# A minibinder against a Sordariaceae Ecp2 domain

A phenylalanine follows a run of aspartates in a loop of the target, an Ecp2 effector protein domain-containing protein from Sordariaceae. Its ring offers a hydrophobic surface beside negative charge, and nearby helices supply further aromatic and aliphatic side chains. The binder is a helical protein of 75 residues.

Target sequence: MPSPSAILRLASFAILPLAVLGRTVRPYMLPRDANTTSDGLIHPKQLTFSVNCSISDHYGHGNGVLEGFHYLMSRGGMPGNKPGSCGRISCSHDTGIHWCNEDKTKRKELESYQVIARAVMEIFQQKPCWQNFDDDDFMGAGIKGKALVDGEDWSVWVSHEDCSAASV

Starting binder: FEGYSPDEIVEIFDKAAEAAKEAGKSEEFKKVFHEVFMPEALEELKDVKENNPDKEYYDDIKHQLMVIRLKYEEL

All structures and outcomes here are computed, not measured in an assay. Every mutation is in the binder, and each variant is built on and compared with the working design, the best so far.

## Glu22Lys/Phe33Ile/Met66Gln

Carrying Glu22Lys/Phe33Ile/Met66Gln, the binder forms a stronger predicted interaction than the starting design. In helix 3, Met66 packs against target Phe124, Trp130, Phe138, Met139 and Ala141. Glutamine keeps all but Ala141 and adds hydrogen bonds to target Trp130 and the Phe138 backbone.

Those bonds plausibly explain the gain, since positions 22 and 33 make no steady contact before or after. However, no mutation is isolated, and the pose shifts: binder Lys49 gains a salt bridge to target Asp136, while binder Glu56 loses one to target Lys127. This variant becomes the working design.

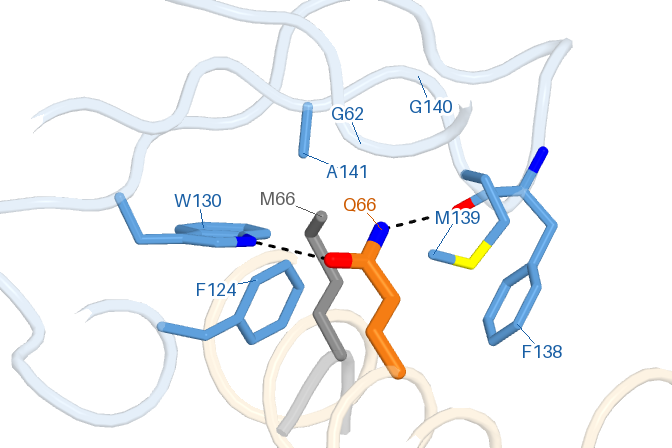
Met66Gln beside target Phe124, Trp130, Phe138 and Met139, with the old side chain gray, the new one orange and target residues blue. In every panel, a dashed line is a polar contact in that particular model; the description keeps to bonds found in a majority of the models.

## Lys15Glu/Glu40Tyr/Asn51Tyr

As for Lys15Glu/Glu40Tyr/Asn51Tyr, the binder ends up binding far worse in the prediction. In helix 2, Glu40 lies against target Leu10 and Asn51 against target Met1, while Lys15 has no steady partner. The tyrosines may be too bulky, but the variant cannot be placed reliably enough to tell.

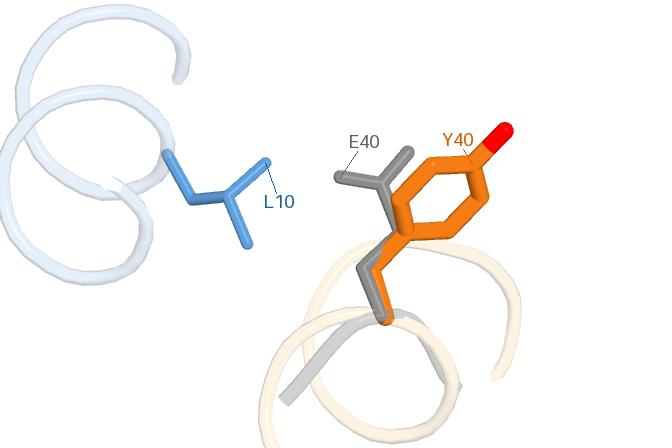
Glu40Tyr near target Leu10, overlaid on the working design's pose.

## Ala19Ser/Asp47Glu/Asn52Met

With the working design as the baseline, Ala19Ser/Asp47Glu/Asn52Met sharply lowers predicted affinity. Asp47 rests on target Pro2, while Ala19 and Asn52 only graze target Leu18 and Met1. The variant has no dependable pose, and these peripheral contacts do not explain so large a loss.

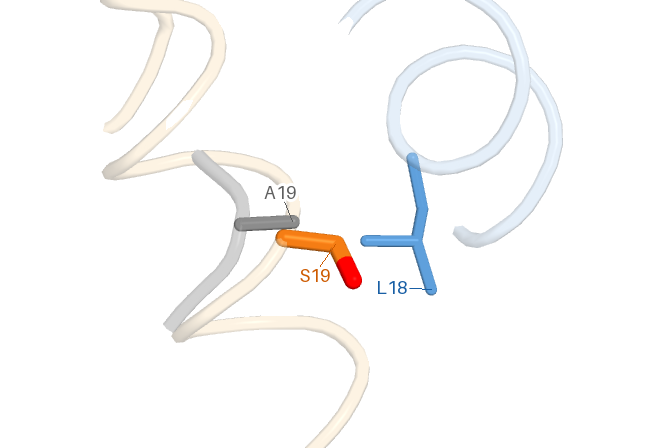
Ala19Ser near target Leu18, overlaid on the working design's pose.

## Asp60Trp/His63Gln

Carrying Asp60Trp/His63Gln, the binder is predicted to be much weaker. In helix 3, Asp60 forms a salt bridge with target Lys127. His63 hydrogen-bonds to the backbone of target Phe124 and packs among that residue, Gln125, Lys127 and Trp130. The new arrangement is uncertain, but tryptophan cannot supply the charge, and glutamine lacks histidine's flat ring.

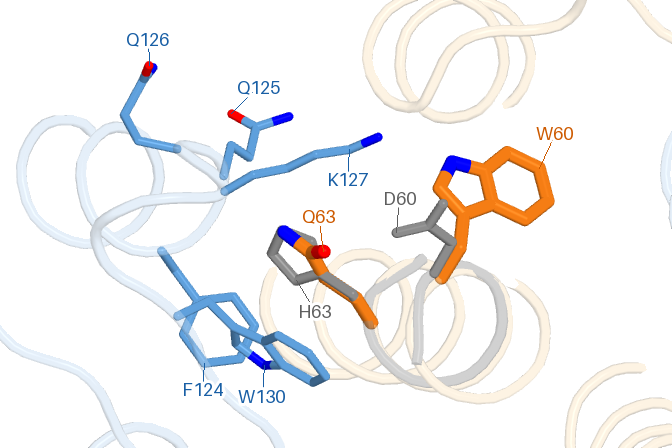
Asp60Trp/His63Gln near target Phe124, Lys127 and Trp130, overlaid on the working design's pose.

## Phe37Ile/Leu70Glu

Carrying Phe37Ile/Leu70Glu, the binder forms a far weaker modelled interaction, with no settled pose. Phe37 only brushes target Leu10, whereas Leu70 in helix 3 fills a hydrophobic patch of target Val65, Leu66, Phe69, Met121 and Phe124. Burying a carboxylate there is the likelier cost, since it must shed water for largely nonpolar neighbours.

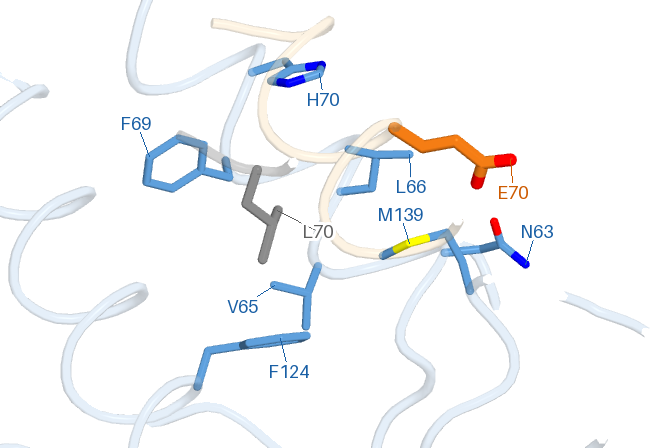
Leu70Glu near target Val65, Leu66, Phe69 and Phe124, overlaid on the working design's pose.

## Ala19Ser/His63Gln

As for Ala19Ser/His63Gln, predicted binding ends up far worse, again without a reliable pose. Asp60 is retained this time, so the loss does not require its replacement. Suspicion falls on removing the His63 ring from beside target Phe124 and Trp130, although Ala19Ser also appears in another much weaker variant.

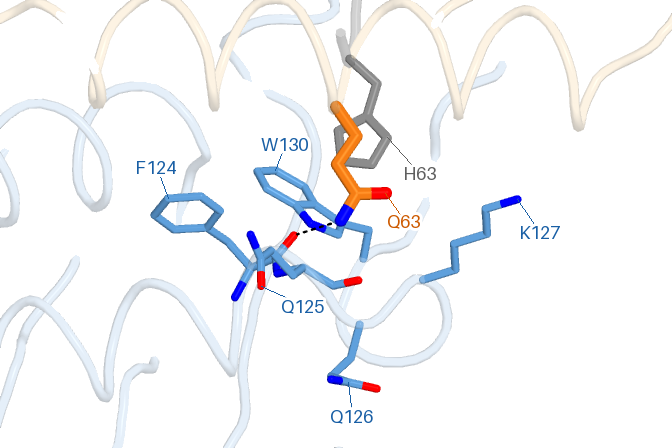
His63Gln beside target Phe124, Gln125, Lys127 and Trp130.

## Leu70Gln/Glu73Asp

Against the working design, Leu70Gln/Glu73Asp greatly lowers computed affinity and leaves the placement uncertain. Glu73 hardly reaches target His70, so shortening it seems the smaller change. Glutamine brings a neutral amide into the hydrophobic patch around binder position 70, suggesting that polarity is costly there even without charge.

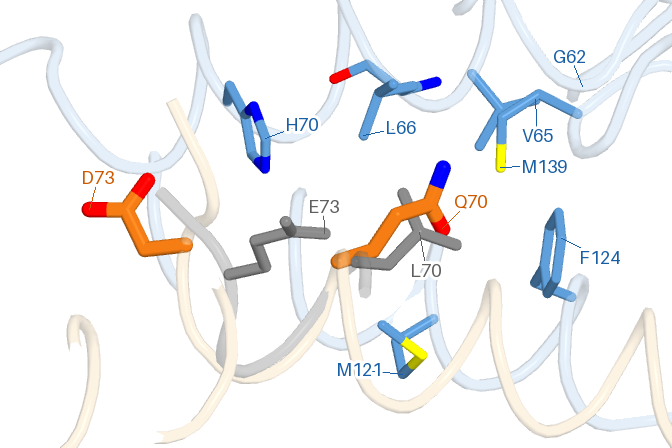
Leu70Gln/Glu73Asp near target Leu66, His70, Met121 and Phe124, overlaid on the working design's pose.

## Leu70Phe/Glu73Arg

Carrying Leu70Phe/Glu73Arg, the binder is probably weaker than the working design, according to the prediction. Phenylalanine keeps all of leucine's partners, and Arg73 trades a glancing contact with target His70 for packing on target Leu66. The pose shifts, and binder Asn51 leaves target Met1. The loss is smaller than with polar residues at position 70, so the ring may suit the patch chemically yet fit less well; the arginine could also contribute.

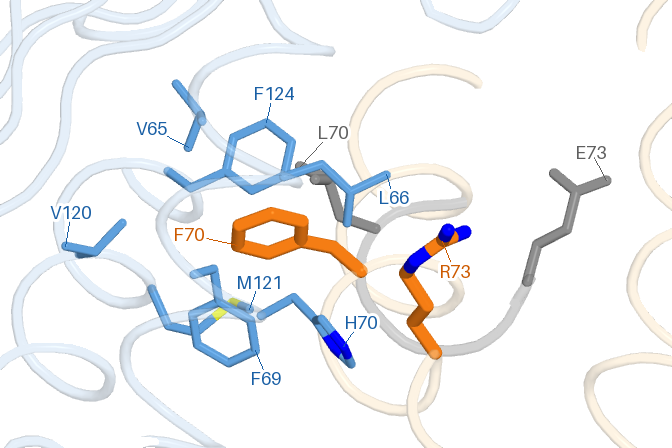
Leu70Phe/Glu73Arg beside target Val65, Leu66, Phe69, His70 and Phe124.

## Leu45Met/Tyr58Phe/Lys62Asp

With Leu45Met/Tyr58Phe/Lys62Asp, the predicted interaction is far weaker and no trustworthy pose emerges. Leu45 packs on target Phe138 and Tyr58 on target Asp135. Lys62, in helix 3, lies against target Phe138 and hydrogen-bonds to target Asn132 and the backbone of Asp134, Asp137 and Gly140. Aspartate cannot donate those bonds and brings negative charge to an acidic loop, making it a likelier cause than its conservative companions.

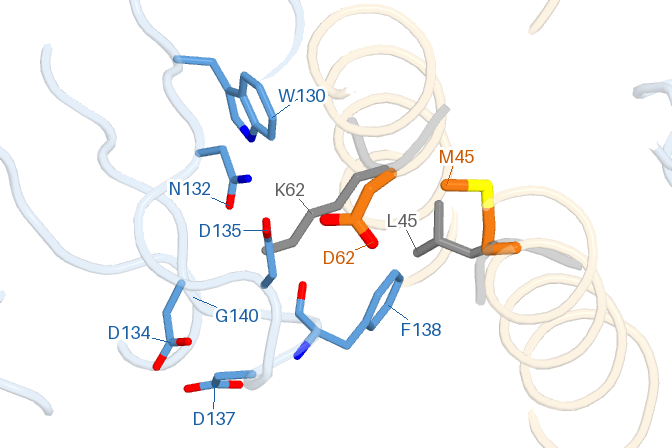
Leu45Met/Lys62Asp near target Asn132, Asp137, Phe138 and Gly140, overlaid on the working design's pose.

## Asn52Arg/Tyr57Val

As for Asn52Arg/Tyr57Val, the binder is expected to bind far worse. Asn52, in a loop, just reaches target Met1, and Tyr57 in helix 3 packs on target Pro4. Valine offers less surface and favors helices less, but with the pose unresolved the cause stays open.

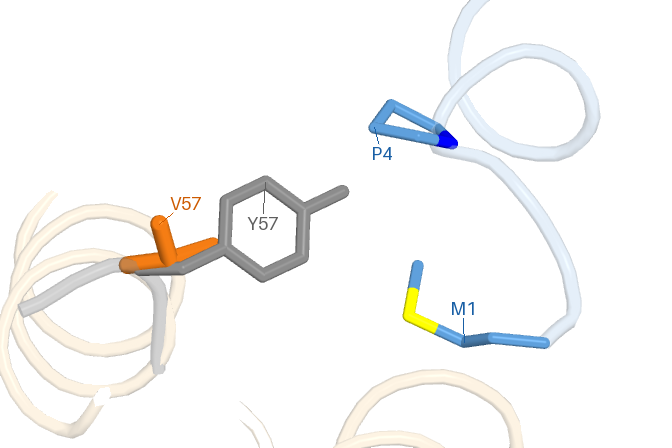
Tyr57Val near target Met1 and Pro4, overlaid on the working design's pose.

## Ala16Leu/Arg69Glu/Leu70Gln

Relative to the working design, Ala16Leu/Arg69Glu/Leu70Gln cuts predicted affinity steeply and yields no credible pose. Ala16 skims target Ile15 and Leu18, while Arg69 lies along target Leu66, Phe138 and Met139. Glutamate shortens that side chain and reverses its charge, although the polar residue at position 70 may be enough to account for the loss.

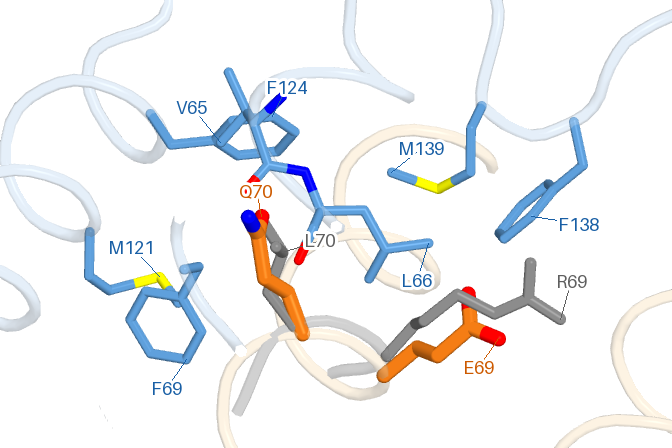
Arg69Glu/Leu70Gln near target Leu66, Phe124, Phe138 and Met139, overlaid on the working design's pose.

## Lys49Pro/Tyr58His/Leu75Ile

Carrying Lys49Pro/Tyr58His/Leu75Ile, the binder is modelled as much weaker, and its position is doubtful. Lys49 forms salt bridges with target Asp135 and Asp136, Tyr58 packs on that same Asp135, and Leu75 grazes target His70. Proline removes the positive charge and may distort helix 2, either of which could loosen the hold on the acidic loop.

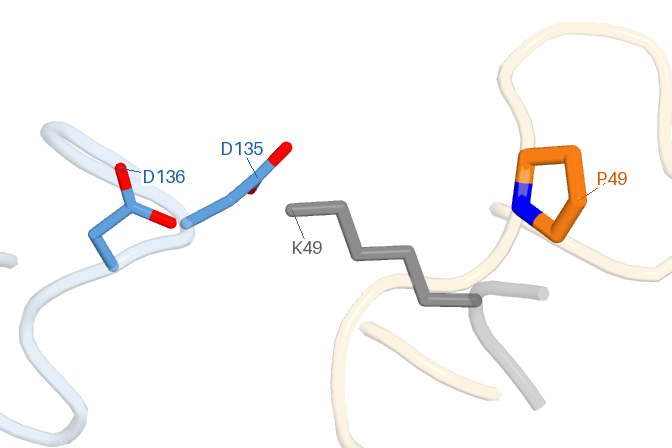
Lys49Pro near target Asp135 and Asp136, overlaid on the working design's pose.

## Val10Gln/Asn51Leu/Asp59Val

With Val10Gln/Asn51Leu/Asp59Val, the computed interaction is far weaker, with no reliable placement. Val10 lightly touches target Gln125, and Asn51 rests on target Met1. Asp59 packs on target Trp130 and Asn132 and hydrogen-bonds to the latter. Valine would relieve repulsion from nearby target Asp135 but forfeit that bond, possibly a poor exchange.

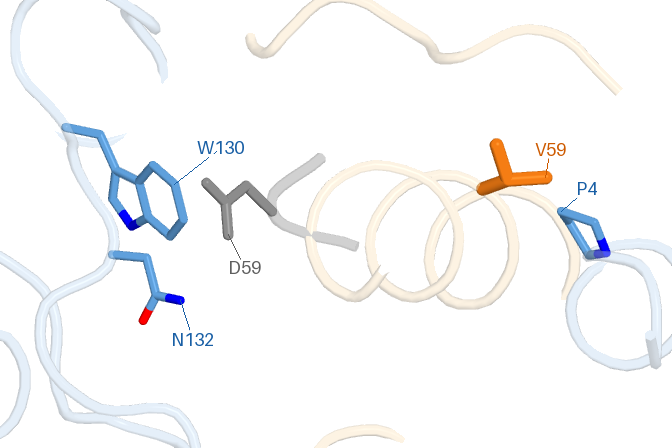
Asp59Val near target Trp130 and Asn132, overlaid on the working design's pose.

## Val10Gln/Leu70Thr

As for Val10Gln/Leu70Thr, predicted binding ends up much worse and the pose is undetermined. Threonine is shorter and more polar than leucine, so it probably underfills the target's hydrophobic patch. Val10Gln, shared with the previous variant, could also be responsible.

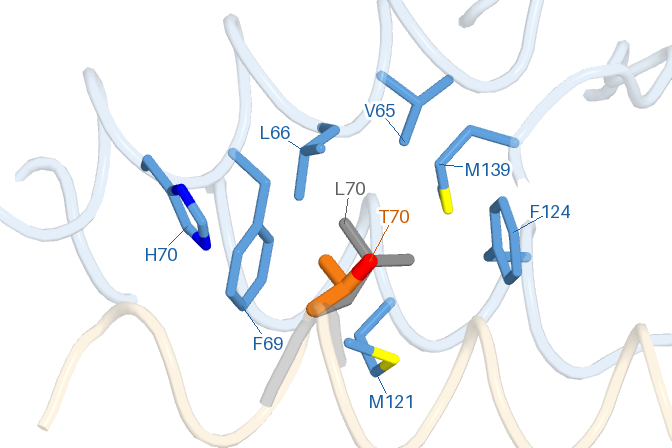
Leu70Thr near target Val65, Leu66, Phe69, Met121 and Phe124, overlaid on the working design's pose.

## Leu42Arg/Lys62Arg

Taking the working design as the baseline, Leu42Arg/Lys62Arg lowers predicted affinity. Arg42 still packs on target Phe138, but brings charge beside the ring. Arg62 gains a salt bridge to target Asp135 and keeps the backbone bonds to Asp137 and Gly140. It loses the hydrogen bonds to target Asn132 and the Asp134 backbone, along with its packing on Phe138.

As the pose shifts, binder Glu56 regains its bridge to target Lys127 and binder Lys49 loses its bridge to target Asp136. Positive charge alone seems insufficient to reproduce lysine's fit, though the two mutations cannot be separated.

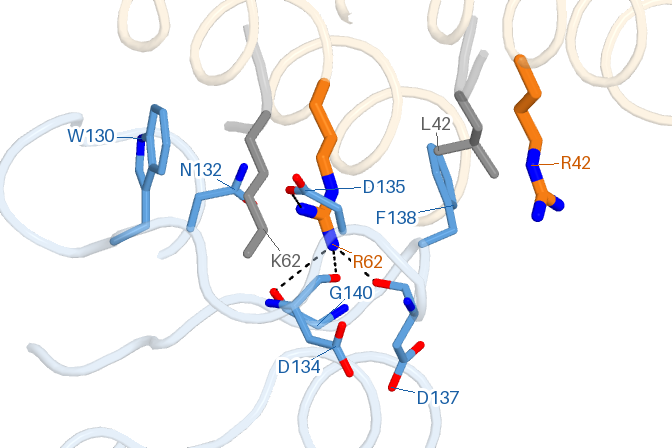
Leu42Arg/Lys62Arg beside target Asn132, Asp135, Asp137, Phe138 and Gly140.

## Lys15Arg/Lys25Ala/Leu75Phe

Carrying Lys15Arg/Lys25Ala/Leu75Phe, the binder is expected to be far weaker. Lys15 has no steady partner, Lys25 packs on target Leu21, and Leu75 scarcely meets target His70. No convincing pose results, and these sparse contacts leave the loss unexplained.

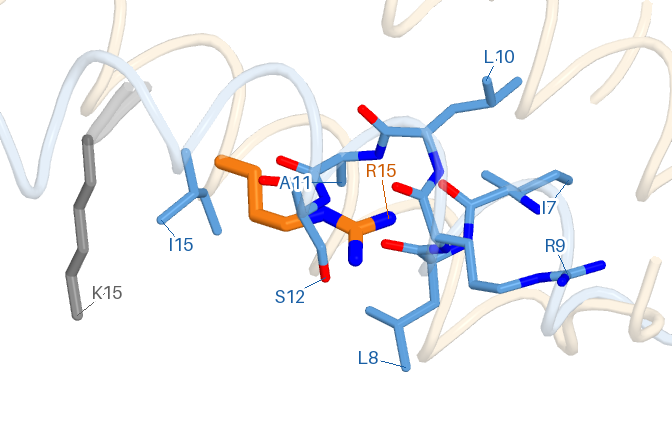
Lys15Arg near target Ile7, Leu8, Ala11 and Ile15, overlaid on the working design's pose.

## Val67Ile/Glu74Met

Carrying Val67Ile/Glu74Met, the binder forms a far stronger predicted interaction. Isoleucine keeps valine's packing on target Phe124 and Gln125 with a slightly larger side chain. Near the end of helix 3, Glu74 has no steady contact, whereas Met74 packs against target Phe69, Met73 and Arg118.

The flexible, nonpolar methionine plausibly extends the patch around binder Leu70, though neither mutation is tested alone. The pose also shifts: binder Tyr4 meets target Ile7, binder Glu73 hydrogen-bonds to target His70, and binder Asn51 leaves target Met1. This variant becomes the working design.

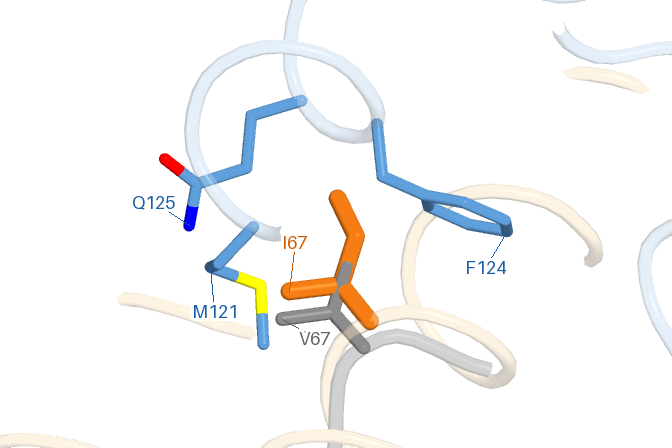
Val67Ile beside target Met121, Phe124 and Gln125.

## The resulting complex

The best design overall carries Glu22Lys/Phe33Ile/Met66Gln/Val67Ile/Glu74Met. Its interface is modelled with confidence, and its predicted binding is far better than that of the starting design.

Final binder: FEGYSPDEIVEIFDKAAEAAKKAGKSEEFKKVIHEVFMPEALEELKDVKENNPDKEYYDDIKHQLQIIRLKYEML

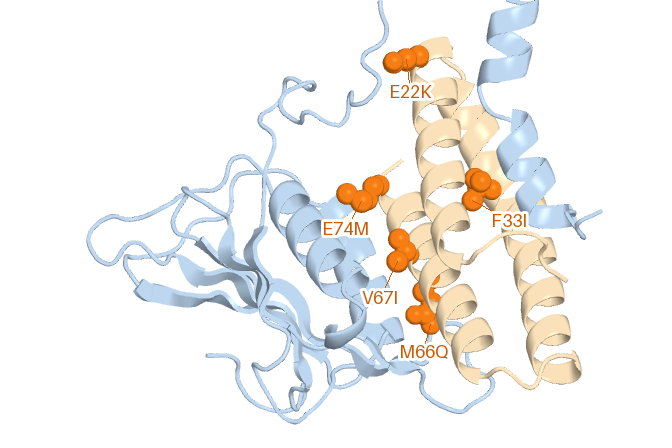
The whole final complex, with the target pale blue, the binder pale orange and side chains that differ from the start as orange spheres.

## What this target wants from a binder

The predictions favor an interface carried by helix 3, although every preference is inferred from combined mutations. Against the target's helices, they favor nonpolar side chains: leucine at binder position 70, flanked by isoleucine at 67 and methionine at 74.

Toward the target's Trp130 and acidic loop, they favor side chains that both pack and hydrogen-bond: binder Asp59, Lys62, His63 and Gln66. Binder Met38, Leu42, Leu45, Leu65 and Arg69 surround target Phe138, while binder Lys49 and Asp60 pair with target Asp136 and Lys127.

The predictions disfavor polar or charged residues at binder position 70 and, less strongly, an aromatic ring there. They also argue against replacing Lys62 or His63 and against proline at 49. Even lightly contacting positions deserve caution, since several variants confined to the periphery lose much of their predicted affinity.